# Substitutions in a nanobody against a glutaredoxin domain-containing protein

The target was a glutaredoxin domain-containing protein.

Target sequence: MTNVATVYSTTTCPYCTMMKNYLTEQNIEFEEVLLTTEEEKKKLVEETGQMGVPQTKLNGKWILGFNPEAVQEALKG

Starting nanobody, numbered sequentially rather than by an antibody scheme: QVQLVESGGALVQPGGSLRLSCAASGFTISTYDMRWYRQAPGKEREWVAVIAPGGGITTYEDSVKGRFTISRDDARNTVYLQMNSLKPEDTAVYYCAADRVLENLFYNFSEDELHWGQGTQVTVSS

Computed backbone of the complex, before any changes:
């Protein structure tokens, strides 16, 4: 079964790299949405209420920051 | 009265080494990520390294990976940046910063919420 995540990130975000590495290690496919403008960041904040990255959407759930436990919970559906 | 004070900046020749220190007072760093940034003349401040609470997770900007090492000593309330194989492009004011981290590692868009030091100058020149 293949799960596909969407990772919202910025180029300066060290935790975003950690999340992507973790997803790769867990054999979880993902796409990255690199936030390059303030408008893109604002849209993400409007949806999640959180002012930062990484934010990862997996199986309809938002995972805030680098959080392996939350990833595993989201895999359970 | 939260304060971060960087020290150890110096003039050094290319290929040399420096160790920067960042001493915290007014809070304990144990539940904070500790970060180093740098700002070269005429440029925006850029991220260099981060070390999570507990010290087990570190990450580095690509241009310093393999040359710089961030570490923390929570008992001394101090963070370090060991800089080896220094290059002229490493010339900058280096800043220590702290962000409170609860359960997850999260890079805050608002740098206004970080605790910032005043910086220490590193100059790499022959």
């Amino acid at each position: 079964m293949t799960n596909v995540a969407t990772v919202y990130s910025t180029t300066t975000c060290p935790y975003c790299t950690m999340m992507k590495n973790y997803l790769t290690e867990q054999n979880i496919e993902f796409e990255e949405v690199l936030l390059t403008t303030e408008e893109e960041k604002k849209k993400l904040v409007e949806e999640t209420g959180q002012m930062g990255v990484p934010q990862t959407k997996l199986n309809g759930k938002w995972i805030l920051g680098f959080n392996p436990e939350a990833v595993q919970e989201a895999l359970k559906g | 009265q939260v304060q971060l004070v960087e020290s150890g900046g110096a003039l050094v020749q290319p290929g040399g080494s420096l160790r920067l220190s960042c001493a915290a007072s007014g809070f304990t760093i144990s539940t904070y990520d500790m970060r180093w940034y740098r700002q070269a003349p005429g440029k925006e401040r850029e991220w260099v390294a981060v070390i999570a609470p507990g010290g087990g997770i570190t990450t580095y900007e690509d241009s310093v990976k393999g040359r710089f090492t961030i570490s923390r000593d929570d008992a001394r309330n101090t963070v370090y940046l060991q800089m080896n194989s220094l290059k002229p492009e490493d010339t900058a004011v280096y800043y220590c910063a702290a962000d409170r981290v609860l359960e997850n590692l999260f890079y805050n868009f608002s740098e206004d919420e970080l605790h910032w030091g005043q910086g220490t100058q590193v100059t790499v020149s022959s």

All structures and binding effects described here were computed, and none was measured.

## Trial 1: S110D

S110D, in the nanobody's CDR3, was computed to be favorable. The starting design could not be placed reliably on the target, so the serine's contacts were unknown. In the variant, D110 rested against target M51. Aspartate adds a negative charge, but no salt bridge appeared, and a contact with methionine did not readily explain the gain. This variant became the current lead.

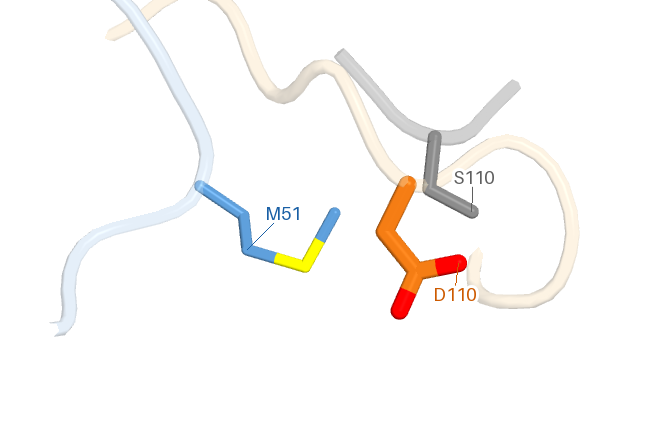
S110D beside target M51, with the old side chain in gray, the new one in orange and target residues in blue. The close-ups each come from a single predicted structure, whose polar contacts are dashed; only those that persist from model to model count as bonds in the text.

## Trial 2: F109Q

With F109Q in CDR3, predicted binding was much weaker than for the current lead. F109 had nestled among target T10, K41, M51, G52 and V53, and its backbone had hydrogen-bonded to that of M51. The glutamine variant had no dependable binding geometry. A flexible, polar amide was probably a poor replacement for a flat ring covering the nonpolar parts of these residues.

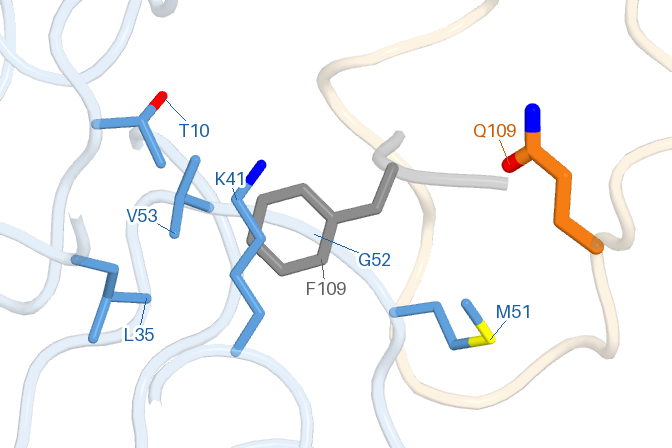
F109Q overlaid on the earlier design's pose, with target T10, L35, K41, M51, G52 and V53.

## Trial 3: L105G

The CDR3 substitution L105G was computed to be unfavorable. Leucine had lain against target Y15, M18 and F66 and made a main-chain hydrogen bond with F66. With glycine, the nanobody's placement became uncertain. Removing the side chain presumably uncovered this hydrophobic patch, and the extra backbone freedom may have loosened the loop.

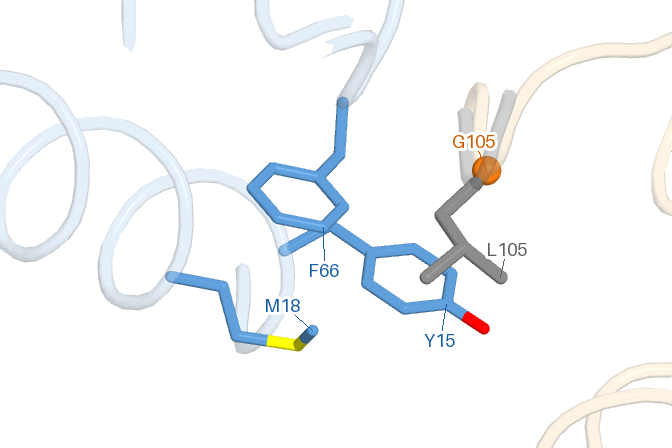
L105G with target Y15, M18 and F66.

## Trial 4: N108M

N108M, also in CDR3, weakened predicted binding. The asparagine had only grazed target M51 and G52, yet the methionine variant gave no trustworthy complex. Such light contacts did not explain the loss. One possibility is that asparagine, which adopts turn conformations readily, helped shape the loop.

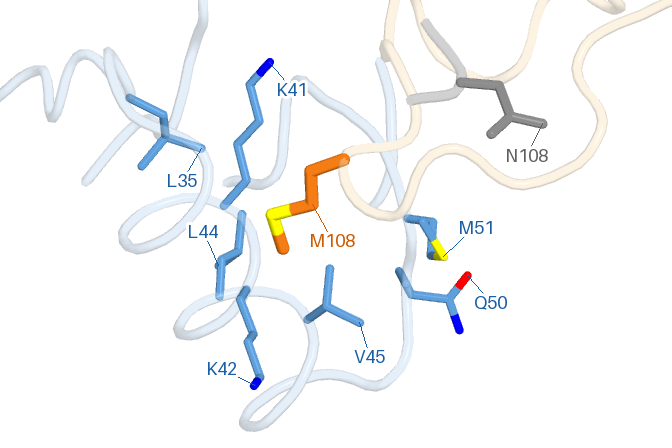
N108M superimposed on the earlier design's pose, with target residues including K41, V45, Q50 and M51.

## Trial 5: F109R

F109R was computed to be strongly unfavorable. Phenylalanine had fitted between target T10, K41 and the loop from M51 to V53, whereas the arginine variant could not be positioned with confidence. Arginine has bulk, but it would bring a strongly hydrated positive group into a site that had held a nonpolar ring, close to the positive target K41.

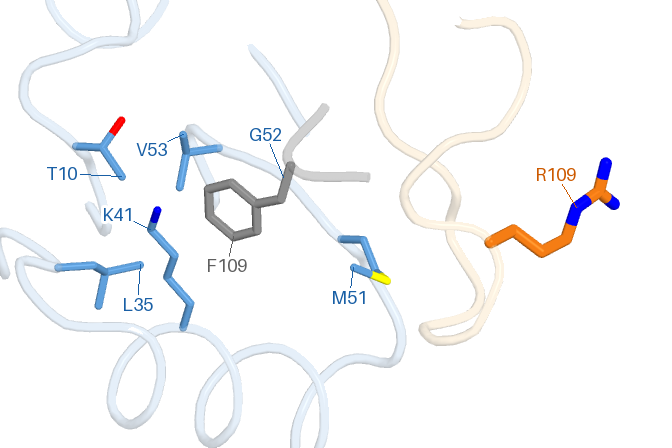
F109R laid onto the earlier design's pose, among target T10, L35, K41, M51, G52 and V53.

## Trial 6: Y107H

Predicted binding was much weaker after Y107H in CDR3. Y107 had contacted target T12, C13, P14, Y15 and V53, with a hydrogen bond between its backbone and that of V53. No reliable arrangement emerged for the variant. Histidine is aromatic too, but its smaller, more polar ring probably covered this surface less well.

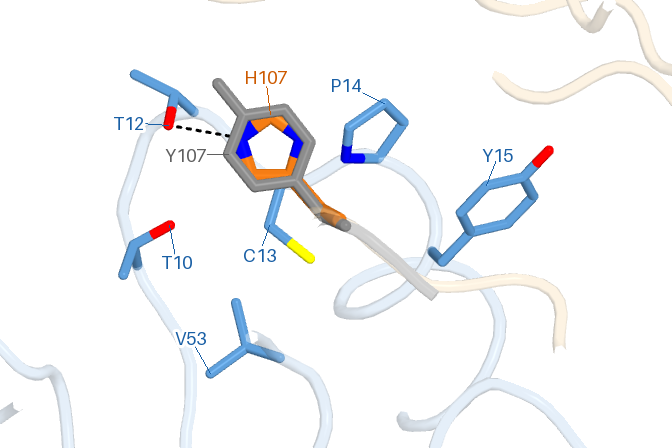
Y107H with target T10, T12, C13, P14, Y15 and V53.

## Trial 7: Y107G

Y107G was computed to be highly unfavorable. It removed the ring that had lain along target T12 through Y15 and left the binding mode unresolved. Glycine could in principle still make the backbone hydrogen bond to target V53. Together with the histidine result, this suggested that the position depended on tyrosine's side chain as well as its backbone.

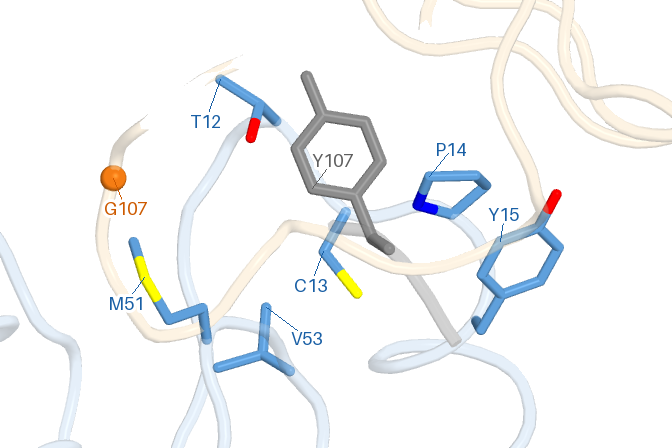
Y107G overlaid on the earlier design's pose, with target T12, C13, P14, Y15, M51 and V53.

## Trial 8: I57F

I57F, in CDR2, left predicted binding about the same. Isoleucine had touched target P14 and M18, both helix residues, while phenylalanine retained only M18. Either hydrophobic side chain appeared acceptable here, and the larger one brought no clear benefit. The substitution was not kept, so the current lead still carried S110D alone.

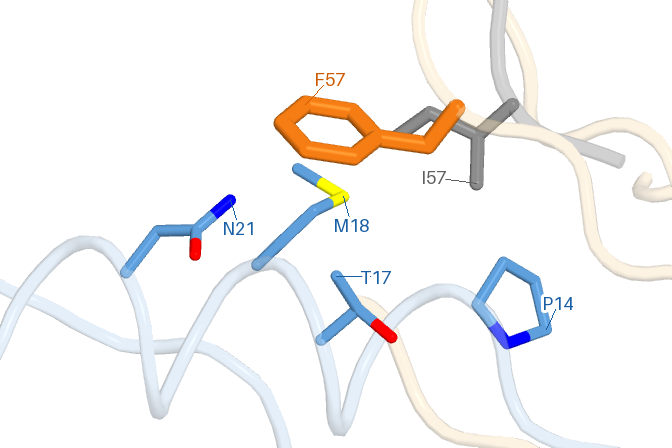
I57F with target P14, T17, M18 and N21.

## Trial 9: F109T

F109T made predicted binding far weaker. The phenylalanine had reached from target M51, G52 and V53 across to T10 and K41, and with threonine the model gave no convincing placement. A short, branched side chain bearing a hydroxyl probably lacked both the reach and the nonpolar area to fill that space.

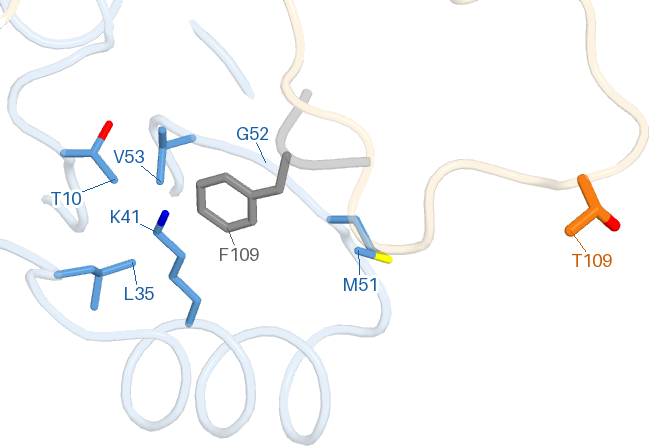
F109T superimposed on the earlier design's pose, with target T10, L35, K41, M51, G52 and V53.

## Trial 10: L105F

L105F was computed to be unfavorable. Leucine's fit against target Y15, M18 and F66 gave way to an uncertain complex, although an aromatic ring might seem well matched to those neighbors. Since glycine had also lost ground, the patch seemed to prefer leucine's size and branched shape, with hydrophobicity alone being insufficient.

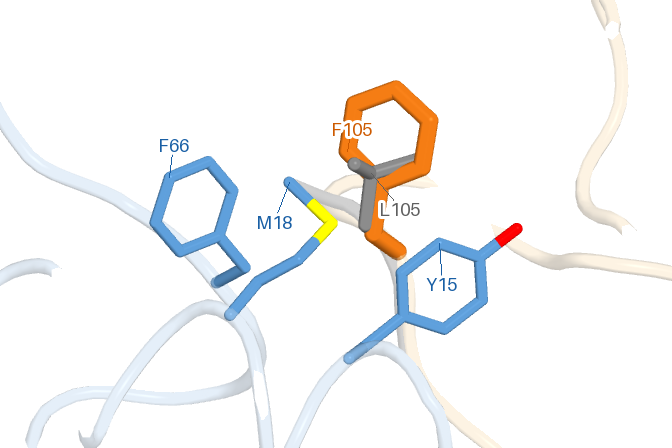
L105F beside target Y15, M18 and F66.

## Trial 11: G54I

With G54I in CDR2, predicted binding was much stronger. Neither the glycine nor the isoleucine made a persistent contact with the target, so direct contacts did not account for the gain. Isoleucine restricts the backbone far more than glycine and may have steadied CDR2 in a useful conformation. The current lead became G54I/S110D.

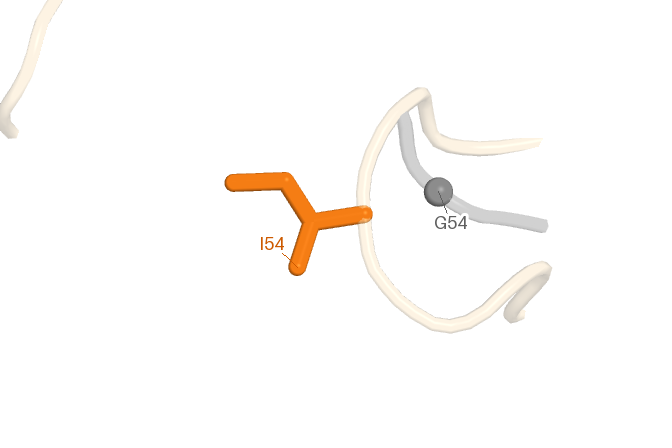
G54I, with no target residue near enough to be drawn.

## Trial 12: F106V

The CDR3 substitution F106V was computed to be unfavorable. F106 had spread over target M51, G52, V53, L64 and G65, while valine reached only G52 and L64. Elsewhere, nanobody N104 gained a hydrogen bond to target N67, and nanobody D33 lost its hydrogen bond to target Y15. The reduced coverage, the lost bond or both could have been responsible.

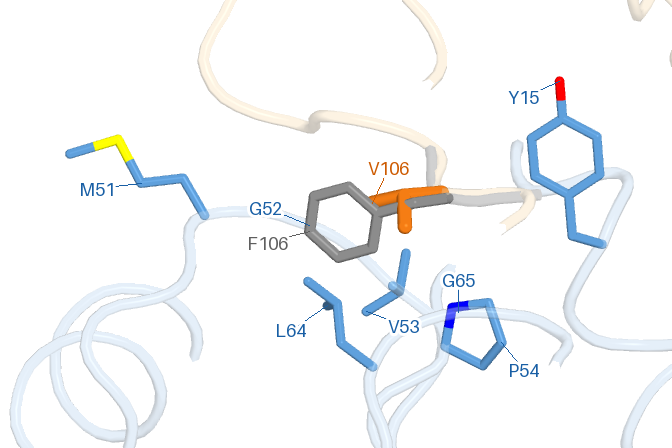
F106V with target Y15, M51, G52, V53, P54, L64 and G65.

## Trial 13: P53A

P53A, in the nanobody's CDR2, strengthened predicted binding. Proline had pressed against target Y15, which alanine only brushed. Meanwhile, nanobody D33 gained packing against target Y15, framework residue W47 against target T11, and F109 against target T10. Nanobody V101 lost its contact with target Y15, L105 lost target M18, and N104 lost a hydrogen bond to the backbone of target L64.

Removing the proline ring may have let the interface settle differently, though no single contact could be credited. The current lead became P53A/G54I/S110D.

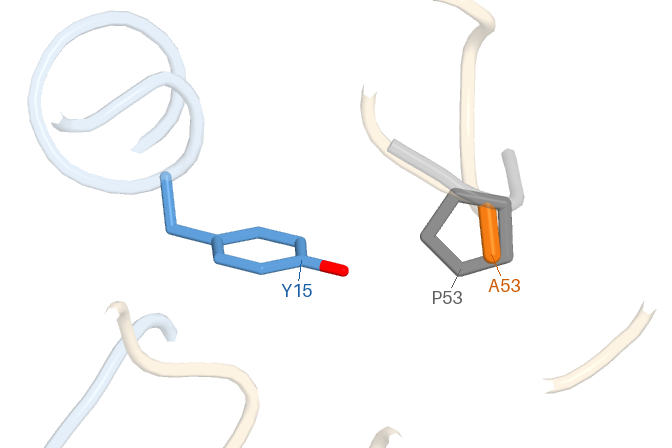
P53A beside target Y15.

## Trial 14: N108Y

N108Y was computed to be strongly unfavorable. Despite its size, tyrosine skimmed target M51 and G52 just as asparagine had. Nanobody F106 picked up target Q50, V53 and Q55, while F109 lost target T10. As with methionine, a larger residue here may have disturbed the arrangement of CDR3, and the added contacts did not compensate.

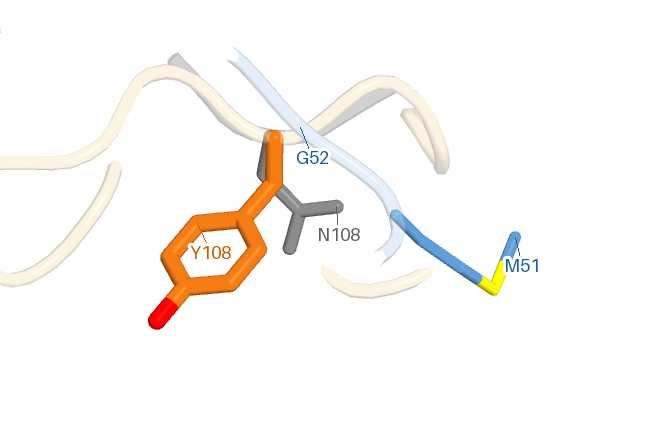
N108Y with target M51 and G52.

## Trial 15: F109E

Predicted binding was far weaker with F109E. In the current lead, F109 lay against target T10, K41, V45, M51, G52 and V53. Glutamate kept the backbone hydrogen bond to M51 and much of the packing, but no longer packed against K41 or V45. It instead formed a salt bridge with K41 and hydrogen bonds to target T10 and T12. Nanobody F106 also gained target M51 and V53, Y107 gained target P14, and W47 lost target T11.

The new polar bonds looked attractive, but they probably could not repay the cost of stripping water from a carboxylate and giving up the ring.

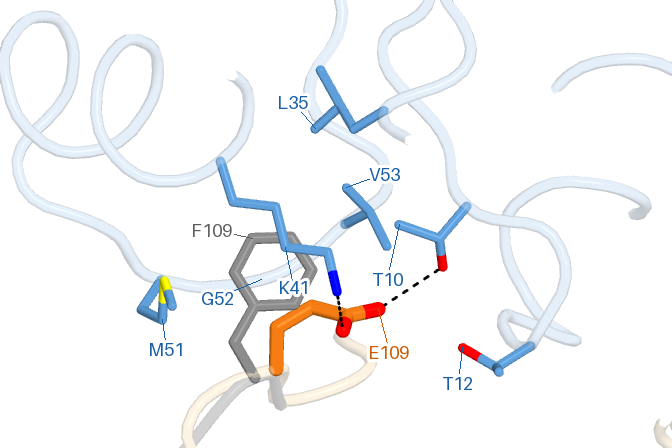
F109E with target T10, T12, L35, K41, M51, G52 and V53.

## Trial 16: L105G

L105G, now tested on P53A/G54I/S110D, was computed to be highly unfavorable. Leucine no longer reached target M18 in this background, but it still contacted Y15 and F66 and kept its main-chain bond to F66. Glycine again left the complex poorly defined, suggesting that covering those aromatic residues, or restraining the loop, mattered even without M18.

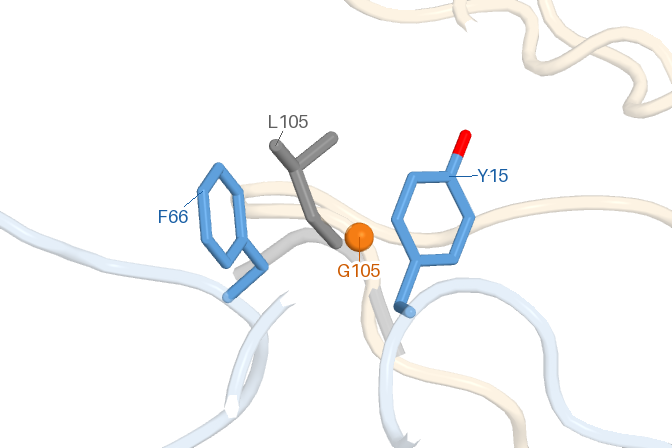
L105G beside target Y15 and F66.

## Trial 17: D110Y

D110Y gave much weaker predicted binding. Tyrosine leaned on target M51 as aspartate had. Nanobody F106 gained target Q50, V53 and G65, but W47 lost target T11 and F109 lost target T10, hinting at a shift away from that threonine-rich loop. Aspartate had now outperformed both serine and tyrosine, so its charge may have mattered, although no charged partner was evident.

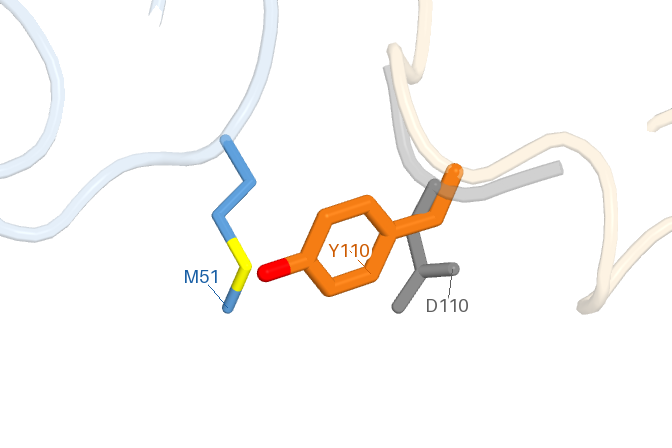
D110Y with target M51.

## Trial 18: F109R

F109R, repeated on the current lead, was computed to be very unfavorable. The ring's site now included target V45 alongside T10, K41, M51, G52 and V53, and arginine again yielded no credible docking arrangement. With glutamine, threonine and both signs of charge all faring badly, loss of the large hydrophobic ring was the simplest shared explanation.

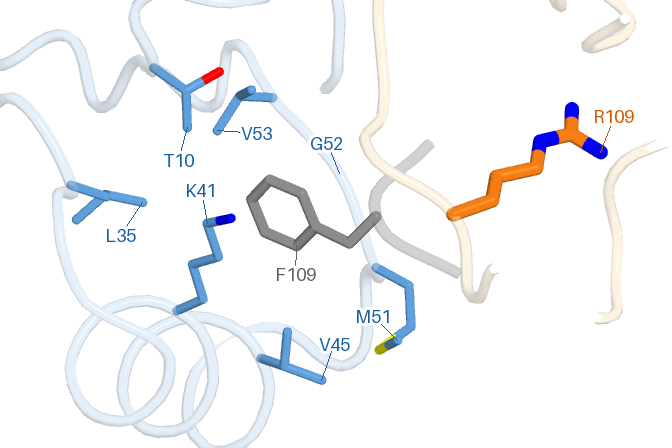
F109R overlaid on the earlier design's pose, with target T10, L35, K41, V45, M51, G52 and V53.

## Trial 19: D33K

After D33K in CDR1, predicted binding was much weaker. D33 had both hydrogen-bonded to and packed against target Y15, and the lysine variant could not be placed reliably. A short carboxylate is well suited to accepting a hydrogen bond from tyrosine. Lysine is longer, oppositely charged and a donor, so it probably could not take over that role.

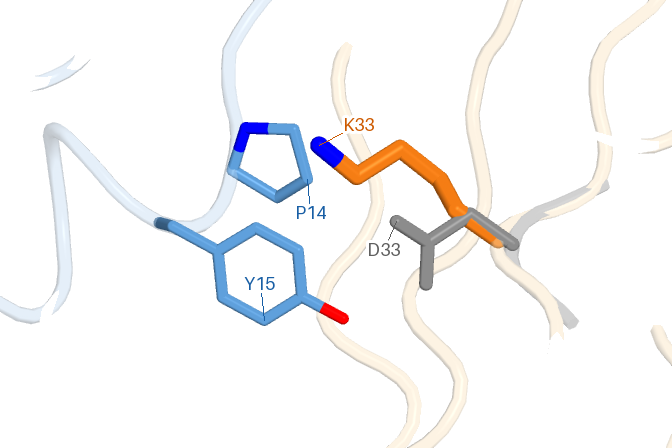
D33K laid onto the earlier design's pose, with target P14 and Y15.

## The resulting design and what the target favors

The best design in the series was P53A/G54I/S110D. It had a confidently modelled interface, and its predicted binding was much stronger than that of the start.

Final sequence: QVQLVESGGALVQPGGSLRLSCAASGFTISTYDMRWYRQAPGKEREWVAVIAAIGGITTYEDSVKGRFTISRDDARNTVYLQMNSLKPEDTAVYYCAADRVLENLFYNFDEDELHWGQGTQVTVSS

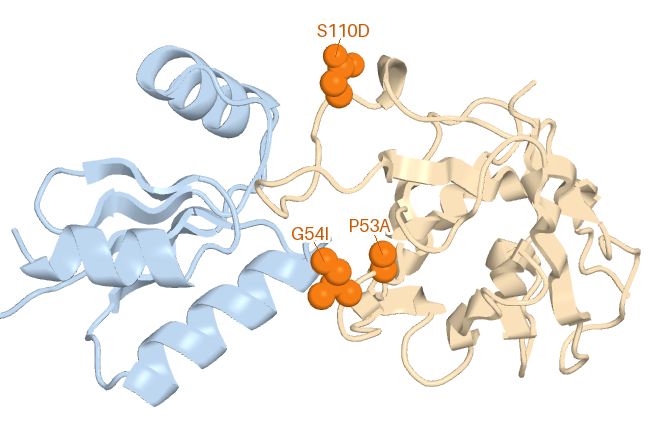
The whole final complex, with the target in pale blue, the nanobody in pale orange and the side chains that differ from the start as orange spheres.

The predictions favored a CDR3 that combined hydrophobic side chains with backbone hydrogen bonds. Position 109 called for phenylalanine, seated among target T10, K41, V45 and M51 through V53. Position 107 preferred tyrosine beside target T12 and C13, and position 105 preferred leucine against target Y15 and F66. At 106, phenylalanine did better than valine, although it contacted only target G52 in the final model. Main-chain bonds joined nanobody N104 and L105 to target F66, Y107 to target V53, and F109 to target M51.

Around this core, the models favored aspartate over lysine at 33, facing target Y15, along with aspartate at 110 and asparagine at 108. Position 57 accepted isoleucine or phenylalanine near target M18. Nanobody W47, V50, A52 and T59 together covered target T11, T12, P14 and Y15, but were never varied. In CDR2, alanine at 53 and isoleucine at 54 were preferred despite little or no direct contact, possibly through their effect on loop shape.

The predictions argued against polar or charged replacements for F109, smaller residues at 106 or 107, glycine or phenylalanine at 105, and bulky residues at 108 or 110. Extra contacts were a poor guide by themselves, since even a new salt bridge with added hydrogen bonds did not make up for the ring at 109.